# Reading a minibinder interface on Mini-ribonuclease 3

The target is Mini-ribonuclease 3 from Clostridia: MLFPPYEGDPAQLPALTLAYIGDGVYELFVRRRMLENEGIKAHNLHRQAIKRVNAQAQANLLKKLKDELNEEEEAIARRGRNAKSGQIPKNANVGEYRLATGLEALVGYLFLKGQWERIEELLARIEEKEED

The starting binder has 91 residues: GGKDDLDDIAYTLSQLFQLQLLELAVLRKAISNAASQAQKLRDEGDDETAEPVEKLLDYLAKQWAKMLETFAEFEELLEEAERIIREEEKS

Modelled complex:
């Protein structure tokens, strides 16, 4: 992928720090998937990426993943959801924002652990319809 | 023919360049966000939590420097490819 795994222990980082990393990593992986699947000629690439990287989309993805996370992953996501942030936008749905932060913390954690194939597996669920 | 092959090469190089730009932008955003968090923790006096975040920043800064080197090398390759393509079009 981009570079070697972080040699420290990502679990020791604050959940919001993990989420900040995950914010960028999530967008990178989403855009790479779109480029690989739709090619450079997809004139809708930017517009489609925006639809998948916003807080609502992230919250929906985390809900889809509920039964697919192992205990370690679930613990990290929970830390992200429960992290206090003094900068939630006034117009934001608080529950949605917290879920999005949970997903971002998980993605940041997995990235620093070098589990990039796992990130791809989780992101594959974006394109699946919500059933059940 | 040869012109179609050159167009395919140019298209492929453009895709690789776009991916490199995307990776660079994501890493820059990650560094900026982590730096802001570390500064906030120091301002709040939480030095114990700030230290691991600052170690992460050191790691990210190293990867940034390596990525900038890779980007510069790719940019040179792209310019060389464009020059070769322009010479073929003159023929």
């Amino acid at each position: 992928m981009l570079f070697p795994p972080y040699e420290g222990d990502p679990a020791q980082l604050p959940a919001l720090t993990l989420a900040y990393i995950g914010d960028g990593v999530y967008e990178l992986f989403v855009r790479r998937r779109m480029l690989e699947n739709e090619g450079i000629k997809a004139h809708n690439l930017h517009r489609q990426a925006i639809k998948r990287v916003n807080a609502q989309a992230q919250a929906n993805l985390l809900k889809k993943l509920k039964d697919e996370l192992n205990e370690e992953e679930e613990a990290i996501a929970r830390r992200g959801r429960n992290a206090k942030s003094g900068q939630i936008p006034k117009n934001a749905n608080v529950g949605e924002y917290r879920l999005a932060t949970g997903l971002e913390a998980l993605v940041g954690y997995l990235f620093l652990k070098g589990q990039w194939e796992r990130i791809e597996e989780l992101l594959a669920r974006i394109e699946e319809k919500e059933e059940d | 023919g040869g012109k179609d092959d050159l167009d395919d090469i140019a298209y492929t190089l453009s895709q690789l360049f776009q991916l490199q730009l995307l990776e660079l932008a994501v890493l820059r955003k990650a560094i900026s966000n982590a730096a802001s968090q570390a500064q906030k923790l120091r301002d709040e006096g939480d030095d114990e939590t700030a230290e691991p975040v600052e170690k992460l920043l050191d790691y990210l800064a190293k990867q940034w420097a390596k990525m900038l080197e890779t980007f510069a090398e790719f940019e040179e390759l792209l310019e060389e490819a464009e020059r070769i393509i322009r010479e073929e079009e003159k023929s």

Binder helix 1 lies along target Y20, G24, L28, R31, R32 and L35. Helix 2 covers the target's N-terminal loop, including F3, P4, Y6 and P14. Every structure and outcome here is a computational prediction, and none comes from an assay.

Each candidate is compared with the parent, the best design so far. Residues belong to the binder unless labelled as the target's.

## M67S

If we make M67S, is binding expected to suffer?

Result: No, predicted binding improves, and this becomes the parent. Neither methionine nor serine at this helix 2 position keeps steady contact with the target. Helix 1 contacts rearrange, with L16 replacing L19 against target L35, but the gain has no clear explanation.

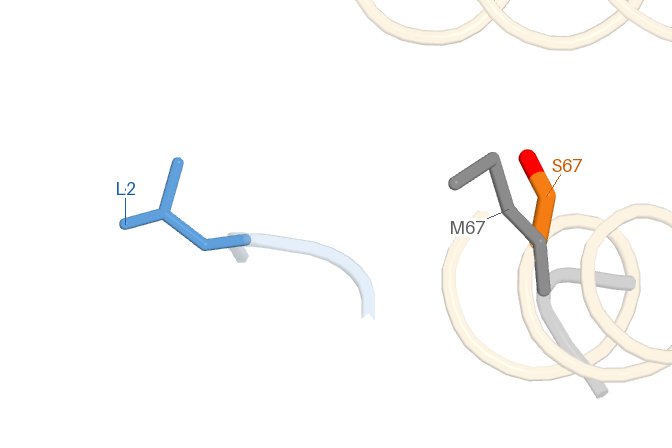
M67S near target L2, with the old side chain gray, the new one orange and target residues blue. The close-ups each come from a single predicted structure, whose polar contacts are dashed; the description keeps to bonds found in a majority of the models.

## A34V/P52L/E79A

Is predicted binding lost with A34V/P52L/E79A?

Result: Yes, it declines sharply. V34 only grazes target T17, and position 79 stays off the interface. L52 still meets target Q12 but lacks the backbone hydrogen bond to target Y6, while Y59 loses packing against target P4 and P5. A loosened hold on the loop may contribute.

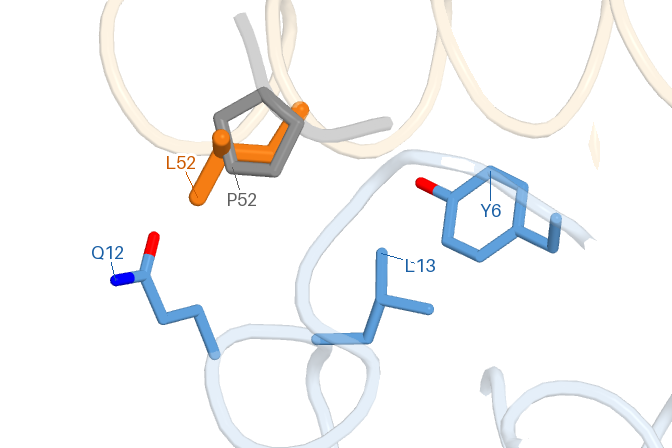
P52L with target Y6, Q12 and L13.

## Q18Y/A34V/L56A

Is Q18Y/A34V/L56A predicted to strengthen or weaken binding?

Result: To strengthen it, and all three mutations carry forward. Where glutamine made no lasting contact, Y18 hydrogen-bonds to target R31 and rests against target L35 and L45, suiting a polar-tipped ring. V34 and Q37 engage target T17. The smaller A56 keeps target Y6 and L13 but releases target I21 and L112. No single mutation can claim the gain.

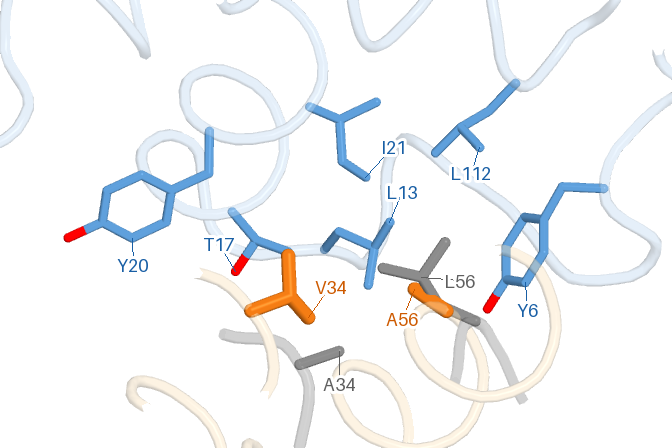
L56A and A34V with target Y6, L13, T17, Y20, I21 and L112.

## E23M/N33G/K55N

How does predicted affinity change with E23M/N33G/K55N?

Result: It falls steeply. M23 trades target M1 for target L28, and N55 stays beside target Y6. G33 has no side chain to lay against target Y20, which Q37 also leaves. Uncovering that ring, or destabilizing the helix with glycine, could explain the fall.

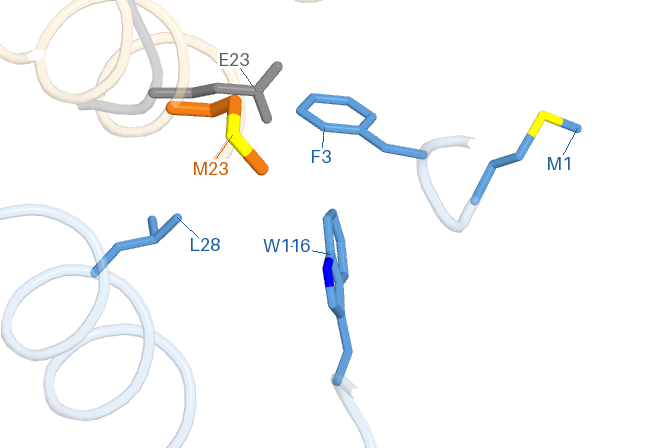
E23M with target M1, F3, L28 and W116.

## E23D/A30K/L60M

Would dropping E23D/A30K/L60M mean missing a better binder?

Result: No, predicted binding is far worse, with no reliable placement on the target. In the parent, E23 meets target M1 and F3, L60 meets target I21, and A30 sits just off target Y20 and I21. Lysine at 30 might bury a charge, though the other mutations could matter too.

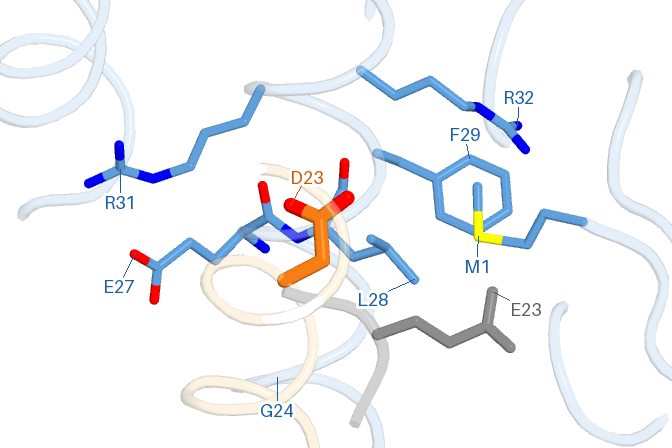
E23D laid onto the parent's pose, with target M1, G24, E27, L28, F29, R31 and R32.

## Y18L/K55L/Q63K

Would predicted binding suffer if we made Y18L/K55L/Q63K?

Result: Yes, it would. L18 merely brushes target A42, giving up the tyrosine's contacts with target R31, L35 and L45. L55 keeps target Y6, while K63 exchanges target P4 for target W116. Losing the ring's reach is a plausible cause.

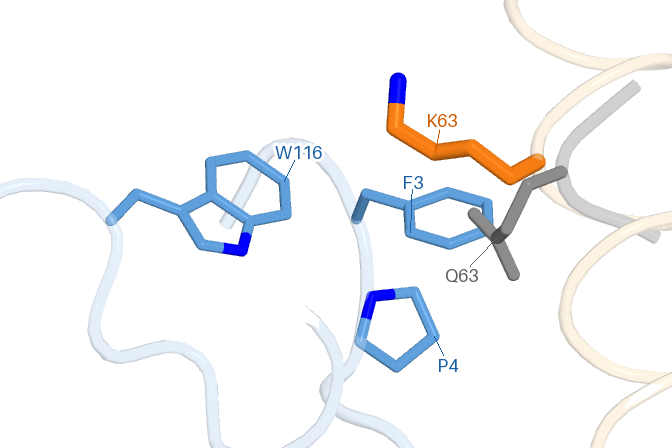
Q63K with target F3, P4 and W116.

## A30R/K55I/A56P

Do we lose predicted binding with A30R/K55I/A56P?

Result: Yes, heavily, and the model finds no convincing complex. Proline may distort helix 2 where K55 and A56 meet target Y6, and arginine at 30 would bring charge toward nonpolar target I21.

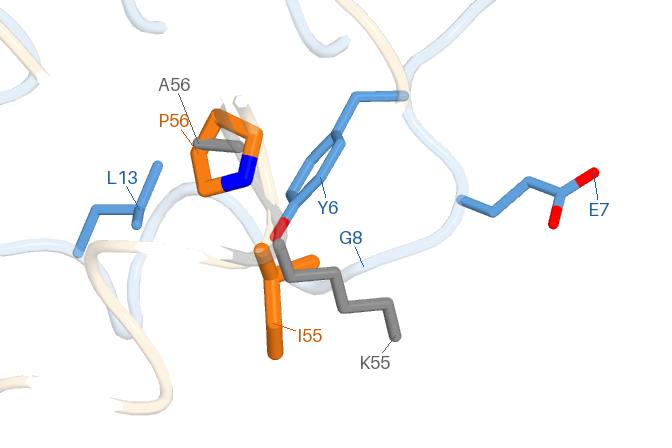
A56P and K55I laid onto the parent's pose, with target Y6, E7, G8 and L13.

## A30M/D43R/K55S

Should we expect A30M/D43R/K55S to strengthen or weaken binding?

Result: Predicted binding strengthens, making this the parent. M30 reaches across target I21, G24 and V25, a patch alanine hardly reached. Glycine leaves room there, which a flexible, uncharged side chain can plausibly fill. S55 adds a hydrogen bond to target Y6, and position 43 remains off the interface. The mutations' separate contributions are unknown.

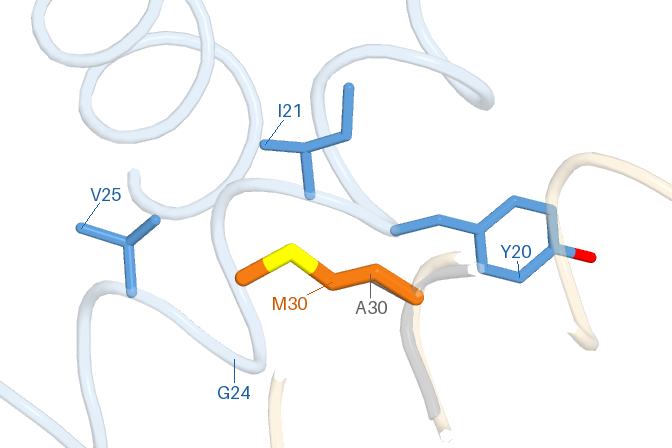
A30M with target Y20, I21, G24 and V25.

## V26I/S55L/Y59Q

What happens to predicted affinity with V26I/S55L/Y59Q?

Result: It falls. I26 adds contact with target E27, but L55 cannot keep serine's hydrogen bond to target Y6. Q59 bonds to the backbone of target P5 and E7, surrendering the tyrosine's hold on target P4 and L112. The new polar contacts may not repay the lost aromatic packing.

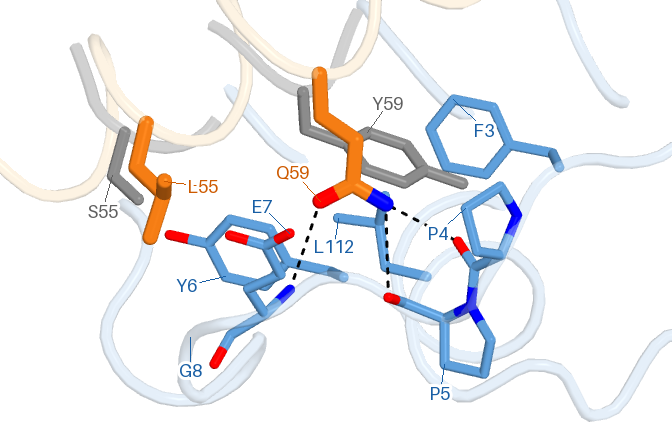
Y59Q and S55L with target F3, P4, P5, Y6, E7, G8 and L112.

## Q20L/L22P/E23D

If we skip Q20L/L22P/E23D, do we miss a better binder?

Result: No, it is predicted to bind far more weakly. Position 20 stays clear of the target, P22 loses target L28, and D23 loses target F3. Y18 also leaves target R31, L35 and L45. Proline, lacking a backbone amide hydrogen, probably disturbs this stretch of helix.

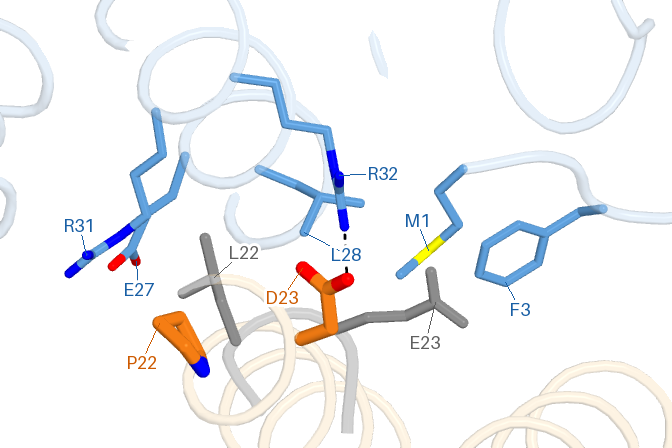
E23D and L22P with target M1, F3, E27, L28, R31 and R32.

## L19N/E23F/Y59S

If L19N/E23F/Y59S were made, would predicted binding suffer?

Result: Yes, severely, and no trustworthy pose emerges. In the parent, L19 covers target M1, R32 and L35, and Y59 spans target P4, Y6 and L112. Small polar replacements probably weaken both helices' grip, while phenylalanine at 23 might crowd target F3.

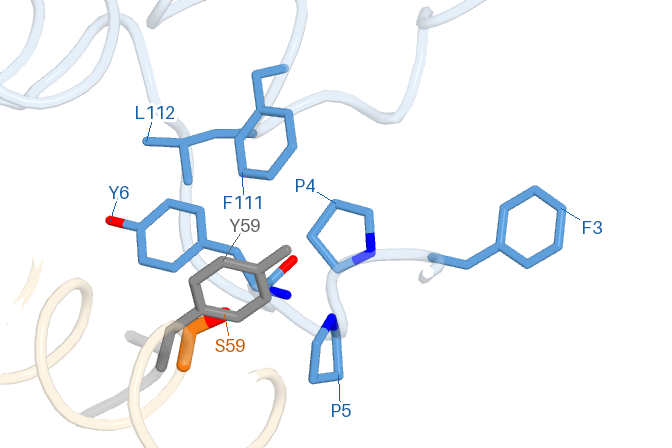
Y59S with target F3, P4, P5, Y6, F111 and L112.

## L19Q/N33V/S55V

Does L19Q/N33V/S55V cost us predicted binding?

Result: Yes, a great deal, and the binder shifts position. Q19 retains target L35 but loses target M1 and R32. V33 still meets target Y20, while V55 lacks the hydrogen bond to target Y6. Both polar replacements for L19 appear in much weaker candidates, suggesting a nonpolar preference.

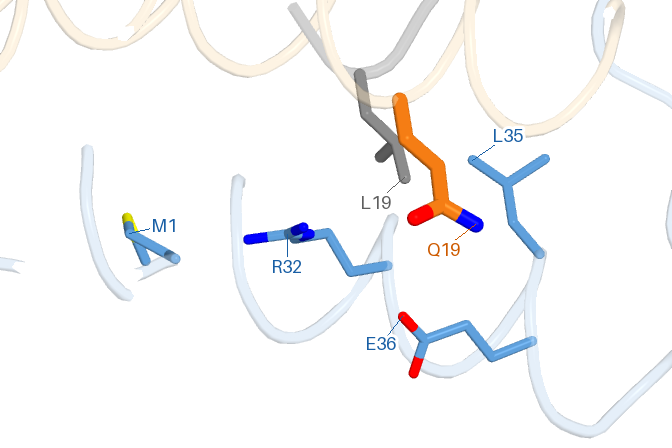
L19Q with target M1, R32, L35 and E36.

## L41Y

Does L41Y strengthen or weaken predicted binding?

Result: Neither; it stays about the same, and the parent stands. Tyrosine reaches target P14, which leucine did not. T49 and V53 already meet that proline, so further coverage may add little.

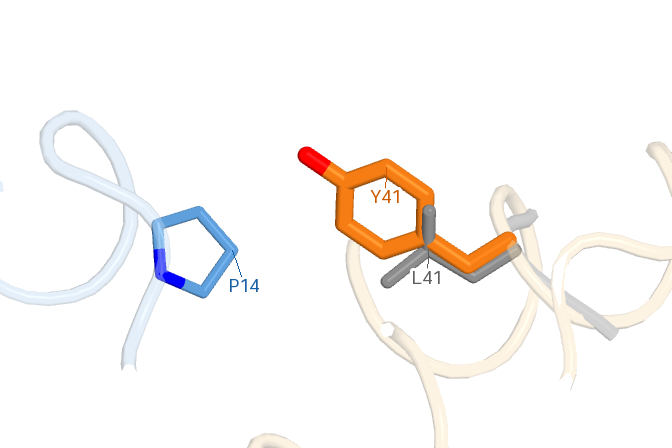
L41Y with target P14.

## L22Y/Q37Y/Q63R

Where does predicted affinity go with L22Y/Q37Y/Q63R?

Result: Sharply down, with no dependable docking. In the parent, L22 fits against target L28 and R31, Q37 hydrogen-bonds to target T17, and Q63 meets target F3 and P4. Larger side chains may overcrowd these sites, but we cannot tell which.

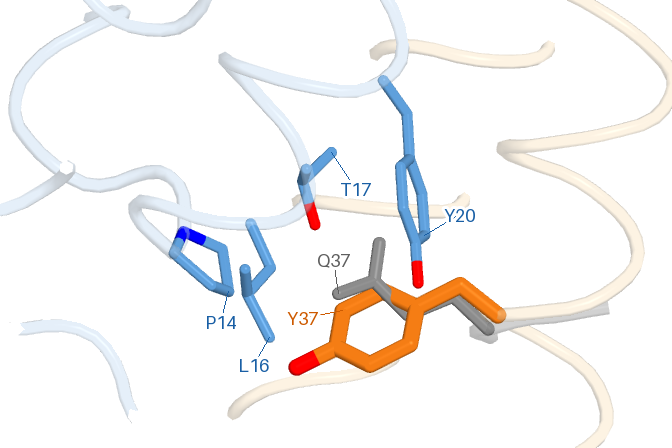
Q37Y with target P14, L16, T17 and Y20.

## P52L

Would leaving out P52L mean overlooking a better binder?

Result: No, predicted binding is about the same, so the parent stays. Leucine settles against target Q12, which proline only skimmed, while Y18 loses its hydrogen bond to target R31. Since P52L is tolerated here and A34V is in the parent, neither alone readily explains the drop with A34V/P52L/E79A.

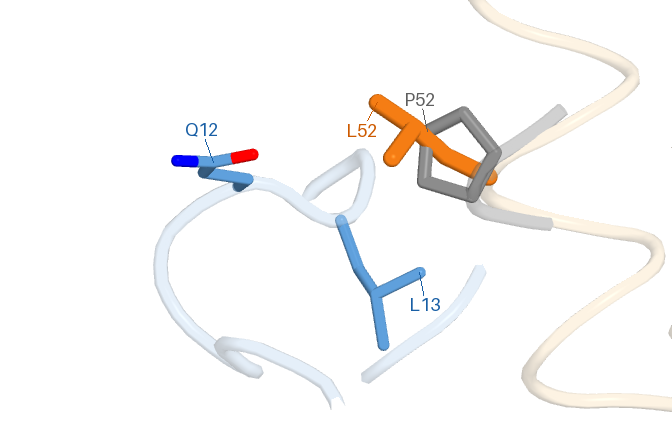
P52L with target Q12 and L13.

## Q15F

Is binding expected to suffer if we make Q15F?

Result: No, it is predicted to hold steady, and the parent remains. Glutamine scarcely reached target L35, whereas phenylalanine covers target L35, E36 and I40. Meanwhile, Y18 loses target L45 and its bond to target R31, so gains and losses may cancel.

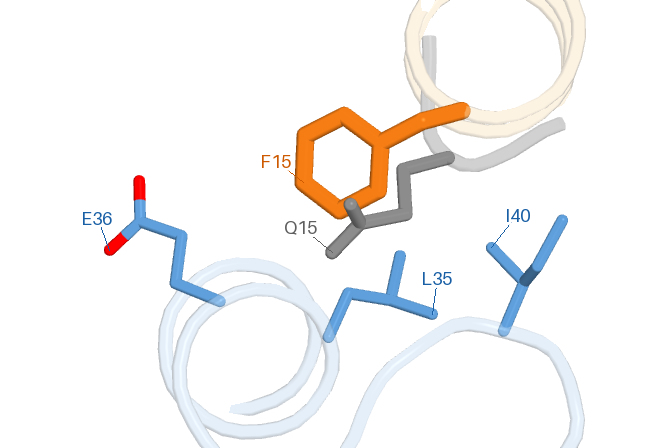
Q15F with target L35, E36 and I40.

## What does this target want?

The best design combines M67S, Q18Y/A34V/L56A and A30M/D43R/K55S. Its interface is confidently modelled, and its predicted binding is far better than the start's.

Its sequence is: GGKDDLDDIAYTLSQLFYLQLLELAVLRKMISNVASQAQKLRREGDDETAEPVESALDYLAKQWAKSLETFAEFEELLEEAERIIREEEKS

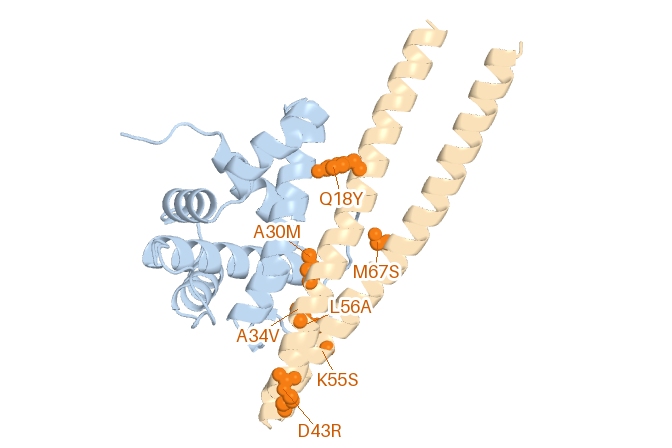
The final complex, with the target pale blue, the binder pale orange and side chains that differ from the start as orange spheres.

On helix 1, the predictions favor nonpolar coverage: leucines at 19 and 22 against target L35 and L28, valine at 26, and methionine at 30 over target I21, G24 and V25. They also favor tyrosine at 18, although its hydrogen bond to target R31 can go without a net penalty. Polar side chains complete this face, with E23 by target M1 and F3, K29 pairing with target D23, N33 against target Y20 and Q37 bonding to target T17.

On helix 2, they favor small residues at 55 and 56 beside target Y6, with serine supplying a hydrogen bond, and tyrosine at 59 to pack against the loop and bond to the backbone of target P4.

The predictions argue against proline or glycine within the contacting helical stretches, positive charge at 30, polar residues at 19 and loss of either tyrosine. These warnings are inferences from combined mutations. Extra bulk at 15, 41 or 52 adds contact but no predicted benefit.